# Side-chain replacements in a minibinder for a GIY-YIG domain protein

The target was a GIY-YIG domain-containing protein from a Dehalococcoidia bacterium.

Target sequence: MARNVYVLLNFTRKERYYGTTEKPVRQRVKEQRSGGTIAIRHWNWARDDIRYRTLATGLPDSKAIEKAHKLESRKPPKGWKTIQTGGR

Starting binder sequence: QVESDLENDVTVADPELLRQLRKKFPDNDTGDDSVFPAPAILGGRLVSIVATIENGKLTAQRSDLERIREALAQ

Backbone model:
Amino acid sequence: MARNVYVLLNFTRKERYYGTTEKPVRQRVKEQRSGGTIAIRHWNWARDDIRYRTLATGLPDSKAIEKAHKLESRKPPKGWKTIQTGGR
Amino acid sequence: QVESDLENDVTVADPELLRQLRKKFPDNDTGDDSVFPAPAILGGRLVSIVATIENGKLTAQRSDLERIREALAQ
């Protein structure tokens, strides 16, 4: 299976979220903007400065999850926090 | 304000660029497999800069690369 790795960066709240998806990342982010992702339900997509980046594409599921886990474990920039999801 | 960047990426293999980024944004992780979020004031406006670093190479959307270069020139 092919799975992509991406990051959401909320500059307003200084929070970052790592995720994986089988969908194009742009499509997944549009879905998250509409709600339904509990870990970021406190984000205000209309007012917050939120950007995203695709970090890897076309990985096997286990490799995408492993990469997300590694990224979540890295020290965030000063003043930022990484939302902990277990690498989902 | 909500920003969604398009994937129109440019990759630059420039060790001096990475060194300058570490000096300009010392609070950011510029190591391998890092995500580099940096707010900057450019032309009197607060902008958000995003890049990724992998294998000693910086990847960013073209507009973010220009913002990086402008920020380093200040």
């Amino acid at each position: 299976m092919a799975r992509n790795v991406y990051v959401l960066l909320n500059f307003t709240r200084k929070e970052r979220y790592y995720g994986t998806t089988e969908k194009p990342v742009r499509q997944r982010v549009k879905e998250q903007r509409s709600g339904g992702t509990i870990a970021i339900r406190h984000w205000n997509w209309a007012r917050d400065d939120i950007r995203y980046r695709t970090l890897a594409t076309g990985l096997p599921d286990s490799k995408a999850i492993e990469k997300a886990h590694k990224l979540e474990s890295r020290k965030p920039p000063k003043g930022w926090k990484t939302i902990q999801t277990g690498g989902r | 304000q909500v920003e969604s960047d398009l994937e129109n990426d440019v990759t630059v293999a420039d060790p001096e660029l990475l060194r300058q980024l570490r000096k300009k944004f010392p609070d950011n992780d510029t190591g391998d497999d890092s995500v580099f979020p940096a707010p900057a004031i450019l032309g009197g406006r607060l902008v958000s800069i995003v890049a990724t670093i992998e294998n000693g190479k910086l990847t960013a959307q073209r507009s973010d690369l220009e913002r990086i270069r402008e920020a380093l020139a200040q």

All structures and binding effects described here were computed, not measured.

1. Ser4Asn with Leu6Glu, both in the binder's N-terminal loop, was predicted to strengthen binding. Asn4 kept serine's contact with target Tyr52 and added a hydrogen bond to its backbone. Leu6 had made no lasting contact, whereas Glu6 hydrogen-bonded to target Thr54. Polar groups able to reach this target strand probably helped, although neither replacement was tested alone. This design became the parent sequence.

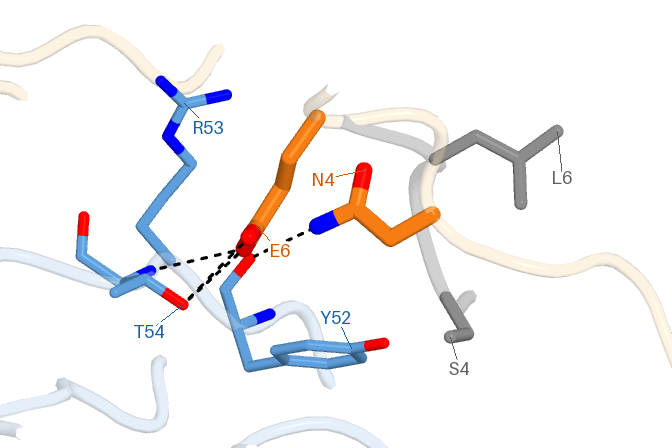
Ser4Asn and Leu6Glu near target Tyr52, Arg53 and Thr54, with old side chains gray, new ones orange and target residues blue. In every panel, a dashed line is a polar contact in that particular model; some don't hold up in repeat predictions, and the text doesn't count them.

2. Asp27Trp with Val35Tyr was computed to be highly unfavorable, and no reliable complex emerged. In the parent sequence, loop residue Asp27 lay against target Lys78, while Val35, in the second strand, rested on target Val7, Leu9 and Leu55. Either aromatic ring may have been too bulky for its site. Both replacements were discarded.

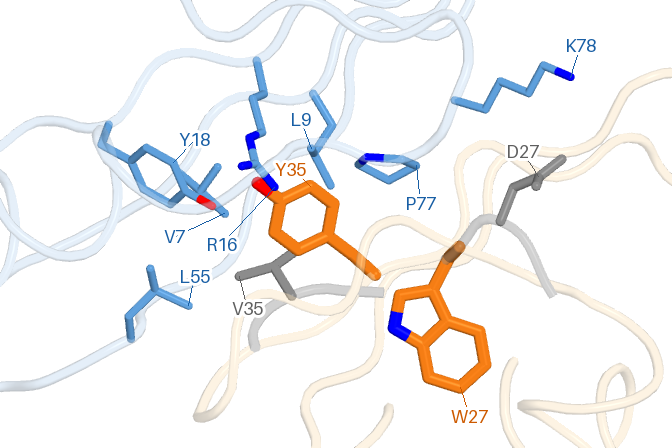
Val35Tyr and Asp27Trp laid onto the earlier pose, with target Val7, Leu9, Leu55 and Lys78.

3. Ala38Val, in the second strand, was predicted to weaken binding greatly and was dropped. Alanine had only grazed target Phe11, and the variant could not be placed with confidence. So slight a contact did not explain the loss, though a branched side chain may have crowded the binder's own fold.

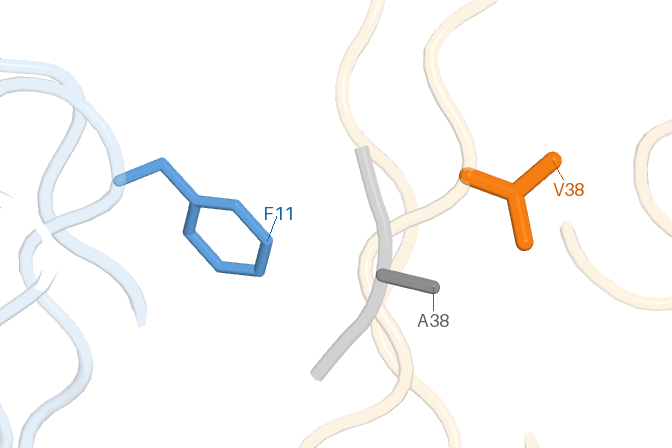
Ala38Val beside target Phe11.

4. Combining Asn4Glu, Asp29Ser and Val50Ala gave a strongly unfavorable prediction, without a dependable binding geometry. Asn4 had bonded to target Tyr52, and loop residue Asp29 had formed a salt bridge with target Arg74. Val50, in the third strand, had nestled among target Leu9, Phe11, Arg51 and Arg53. Alanine would fill that space poorly, but its share of the loss was not isolated. The parent sequence was retained.

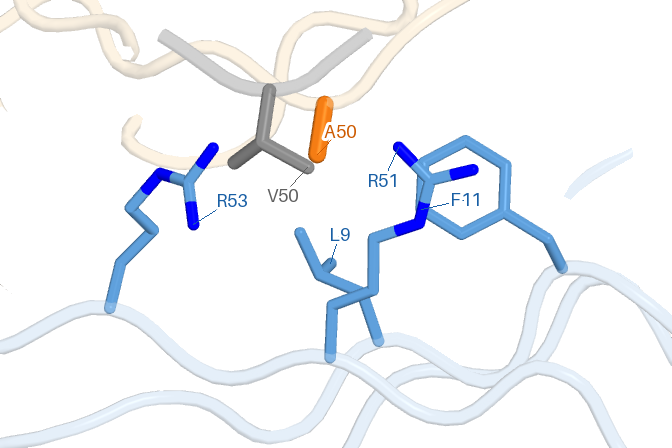
Val50Ala among target Leu9, Phe11, Arg51 and Arg53.

5. Val50Ala with Asp64Ser was predicted to weaken binding severely, leaving the pose uncertain. Besides shrinking Val50, it removed the charge through which Asp64, in the second helix, paired with target Arg51. Its overlap with design 4 cast suspicion on Ala50, though the lost charge could also have mattered. Neither replacement was kept.

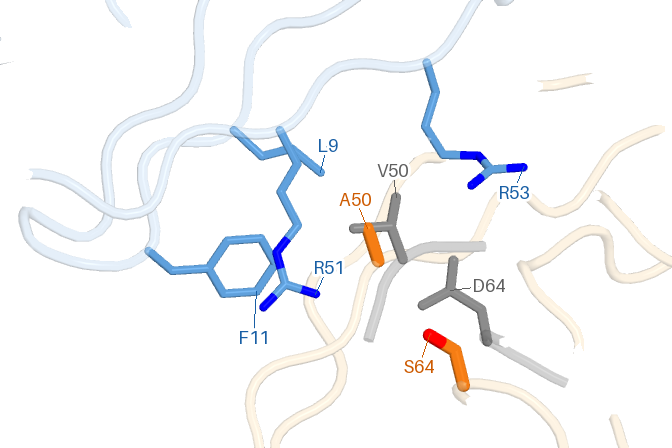
Val50Ala and Asp64Ser near target Leu9, Phe11, Arg51 and Arg53.

6. Pro39Arg, in the second strand, was computed to be favorable. Proline had scarcely reached target Phe11, whereas arginine lay against the ring and formed a salt bridge with target Asp49. Binder Thr30 also gained contacts with target Arg74 and Pro77, although Asn4 and Glu6 each lost some hydrogen bonding. Better coverage of Phe11 by a long side chain plausibly contributed. Arg39 entered the parent sequence.

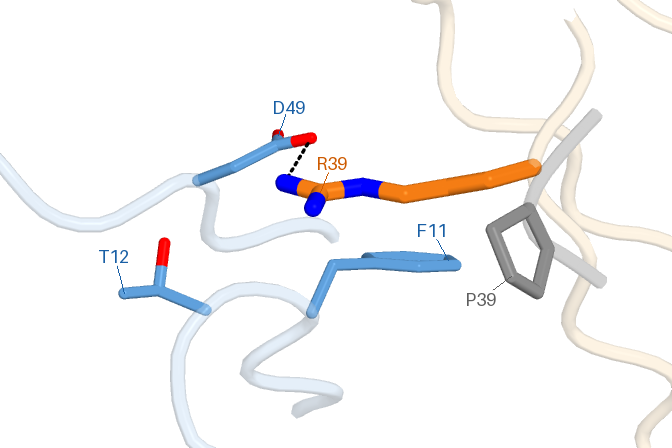
Pro39Arg beside target Phe11, Thr12 and Asp49.

7. Ala38Val with Ile49Lys was predicted to weaken binding sharply and yielded no trustworthy pose. Ile49, in the third strand, had only brushed target Phe11 and Arg51. Because Ala38Val had been similarly damaging alone, the lysine's effect could not be judged. The pair was set aside.

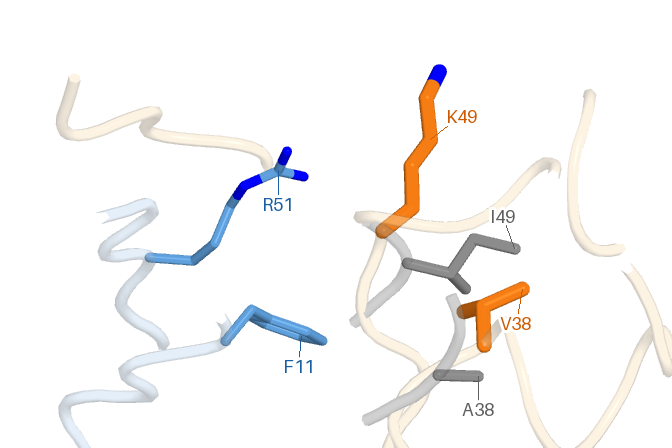
Ile49Lys and Ala38Val near target Phe11 and Arg51.

8. Ser48Val, in the third strand, was computed to be very unfavorable. Serine had touched target Phe11 and hydrogen-bonded to target Arg51 through both side chain and backbone. Valine touched the same residues without those bonds, and binder Arg39 lost its salt bridge. The site apparently needed a small hydrogen-bonding group more than added nonpolar surface, and Ser48 stayed.

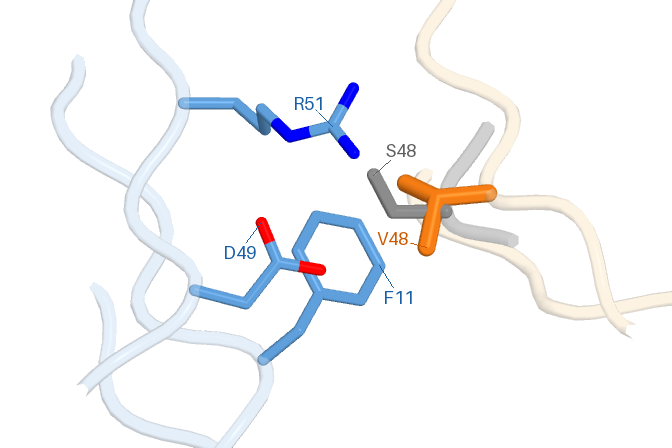
Ser48Val among target Phe11, Asp49 and Arg51.

9. Arg39Gln left predicted binding essentially unchanged. Glutamine still covered target Phe11 but could not form the salt bridge with target Asp49, while contacts elsewhere came and went. The positive charge therefore seemed dispensable. The parent sequence kept arginine.

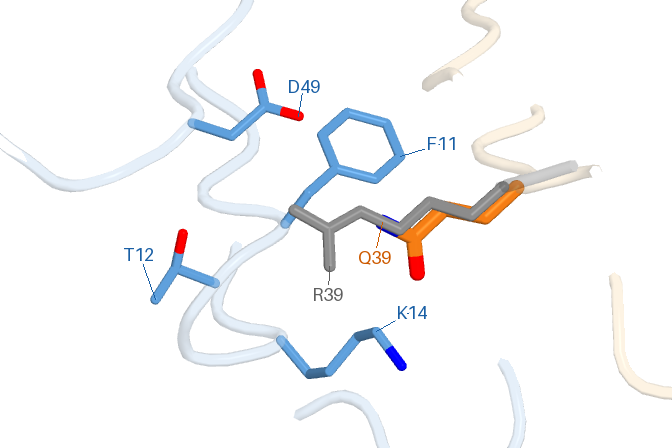
Arg39Gln near target Phe11, Thr12, Lys14 and Asp49.

10. Val2Ala with Asp27Glu, both in loops, was computed to be roughly neutral and was not adopted. Ala2 gave up valine's contact with target Tyr52. Glu27 no longer lay against target Lys78 but preserved the hydrogen bond between their backbones, which requires no particular side chain. Neither lost contact appeared essential.

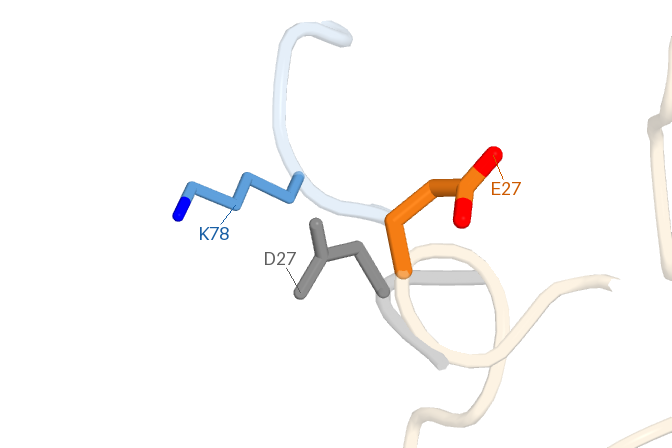
Asp27Glu beside target Lys78.

11. Together, Asn4Tyr, Ser34Asp and Pro37Met were predicted to strengthen binding. Tyr4 lay along target Tyr52 and Arg53, where asparagine had by then made only a glancing contact. In the second strand, Ser34 had hardly met target Arg74, but Asp34 formed a salt bridge with it, hydrogen-bonded to target Tyr18 and touched target Leu71. Met37 kept proline's contacts with target Phe11, Pro77 and Trp80 and also reached Leu9, as suited a flexible nonpolar chain on a hydrophobic patch. All three passed into the parent sequence.

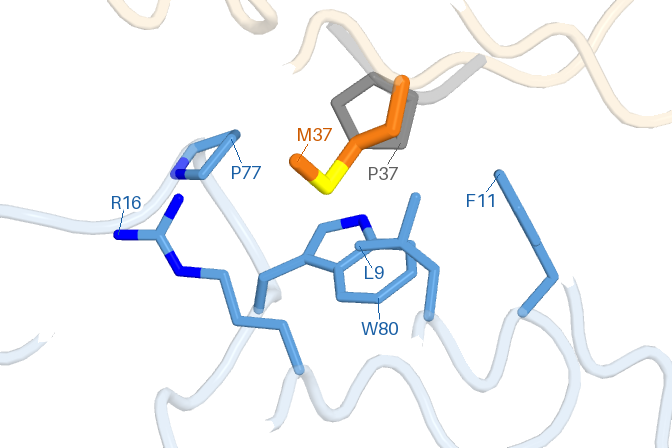
Pro37Met among target Leu9, Phe11, Arg16, Pro77 and Trp80.

12. The reversal Tyr4Asn made little difference to computed binding. Asparagine lost the contact with target Arg53 but still touched and hydrogen-bonded to Tyr52. The gain in design 11 thus probably came from Asp34, Met37 or both. Tyr4 remained in the parent sequence.

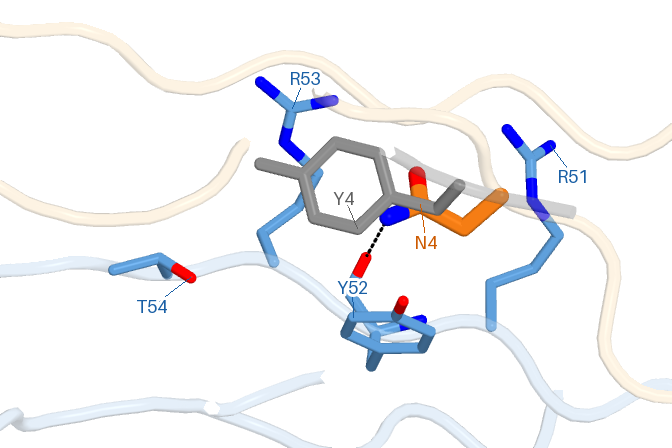
Tyr4Asn alongside target Arg51, Tyr52, Arg53 and Thr54.

13. Asp29Glu was predicted to have no appreciable effect on binding and was not carried forward. The earlier salt bridge from this loop position to target Arg74 was absent in the parent sequence, and the longer glutamate found no stable partner either.

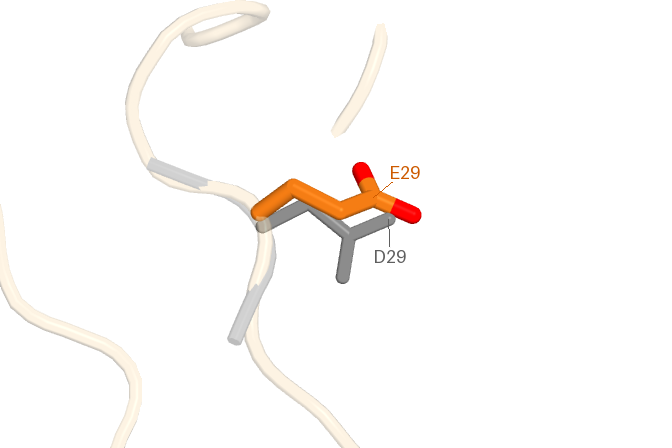
Asp29Glu, with no target residue close enough to be drawn.

14. Asp32Ser, Asp34Glu and Thr59Ser were jointly computed to be unfavorable. Loop residue Ser32 preserved the backbone hydrogen bond to target Arg74. Glu34 kept the salt bridge with Arg74 but lost target Tyr18 and Leu71, suggesting that aspartate's shorter reach fitted better. However, Ser59, in the fourth strand, also lost threonine's backbone hydrogen bond to target Arg53, so the cause remained unresolved. The parent sequence stood.

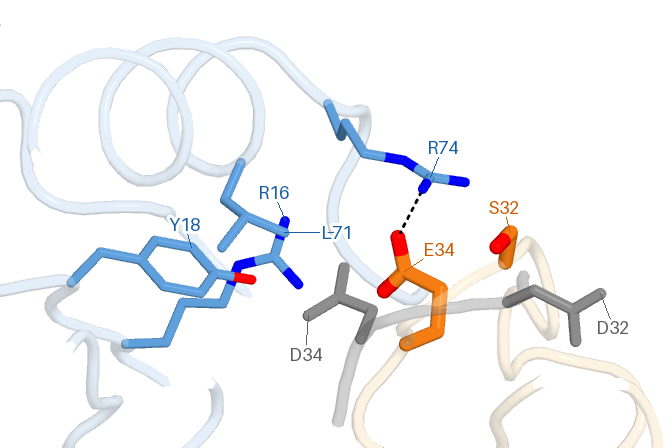
Asp34Glu and Asp32Ser near target Arg16, Tyr18, Leu71 and Arg74.

15. Asp64Trp was predicted to weaken binding greatly and was rejected. The indole rested against target Arg51 in place of aspartate's salt bridge, and binder Ser48 lost its hydrogen bonds to the same arginine. Asp64 may have held Arg51 in position for Ser48, a role that neither tryptophan nor the serine of design 5 could be expected to fill.

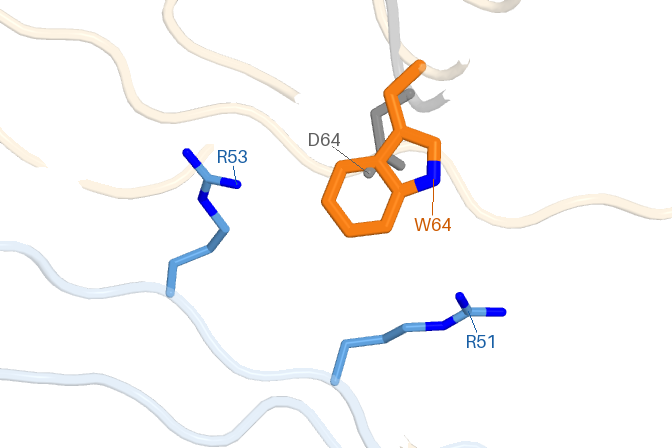
Asp64Trp near target Arg51 and Arg53.

16. Ile49Gln was computed to be strongly unfavorable. The binder shifted, bringing this previously marginal residue against target Leu9, Pro77 and Trp80 and into a hydrogen bond with target Arg16. Meanwhile, binder Tyr4 and Glu6 lost their packing against target Tyr52, Arg53 and Thr54. Isoleucine may have supported the binder's fold and hence its docking, and it was retained.

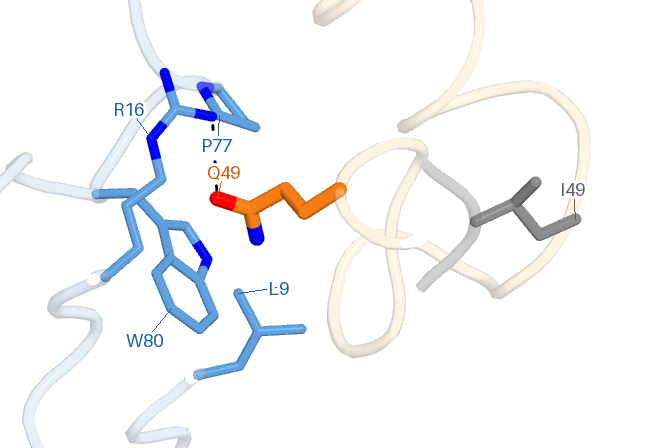
Ile49Gln with target Leu9, Arg16, Pro77 and Trp80, the old binder laid onto the new pose.

17. Val12Ile with Arg39Met left predicted binding about the same and was not adopted. Neither side chain at position 12, in the first strand, engaged the target consistently. Met39, like Gln39, covered target Phe11 without a salt bridge, again suggesting that reach mattered more than charge.

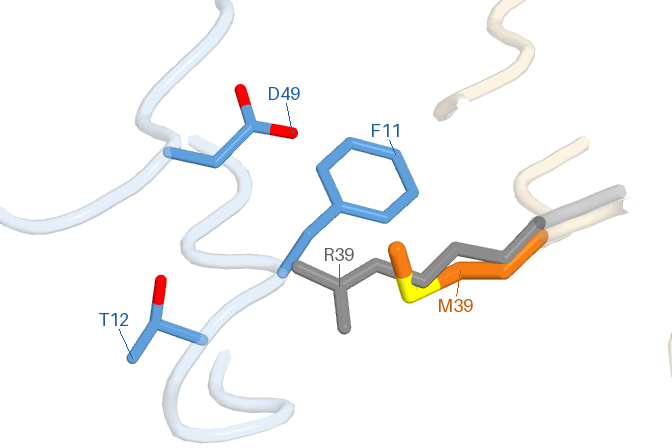
Arg39Met beside target Phe11, Thr12 and Asp49.

The best design overall was design 11, which carried Ser4Tyr, Leu6Glu, Ser34Asp, Pro37Met and Pro39Arg relative to the start. It was predicted to bind far more strongly than the starting binder, with a confidently modelled interface.

Final binder sequence: QVEYDEENDVTVADPELLRQLRKKFPDNDTGDDDVFMARAILGGRLVSIVATIENGKLTAQRSDLERIREALAQ

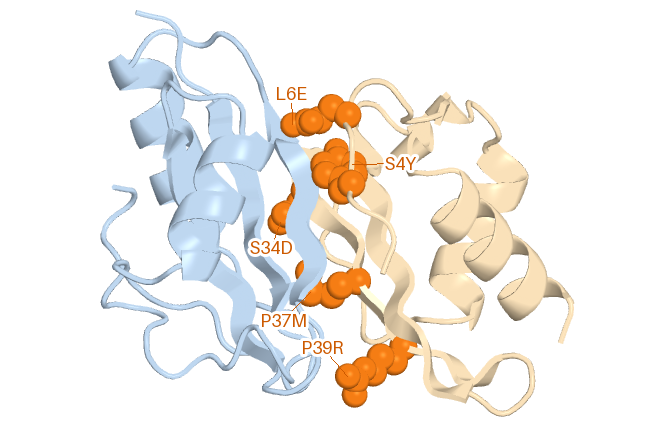
The final complex, with the target pale blue, the binder pale orange and side chains that differ from the start as orange spheres.

The predictions favored a hydrophobic center in which binder Val35, Met37 and Val50 covered the target patch formed by Val7, Leu9, Phe11, Pro77 and Trp80. A long side chain at binder position 39 extended the coverage of Phe11, with arginine, glutamine and methionine serving about equally. Around this center, they favored short polar partners for the target's arginines: Ser48 and Asp64 for Arg51, and probably Asp34 for Arg74 and nearby Tyr18. In the binder's N-terminal loop, asparagine or tyrosine at position 4 and glutamate at position 6 suited target Tyr52 and Thr54, while positions 2, 12, 27 and 29 tolerated conservative replacements.

The clearest things to avoid, according to the predictions, were valine at binder position 38 or 48, glutamine at 49 and tryptophan in place of Asp64. Shrinking Val50 and placing aromatic rings at 27 and 35 also appeared risky, although those replacements were tested only in combination.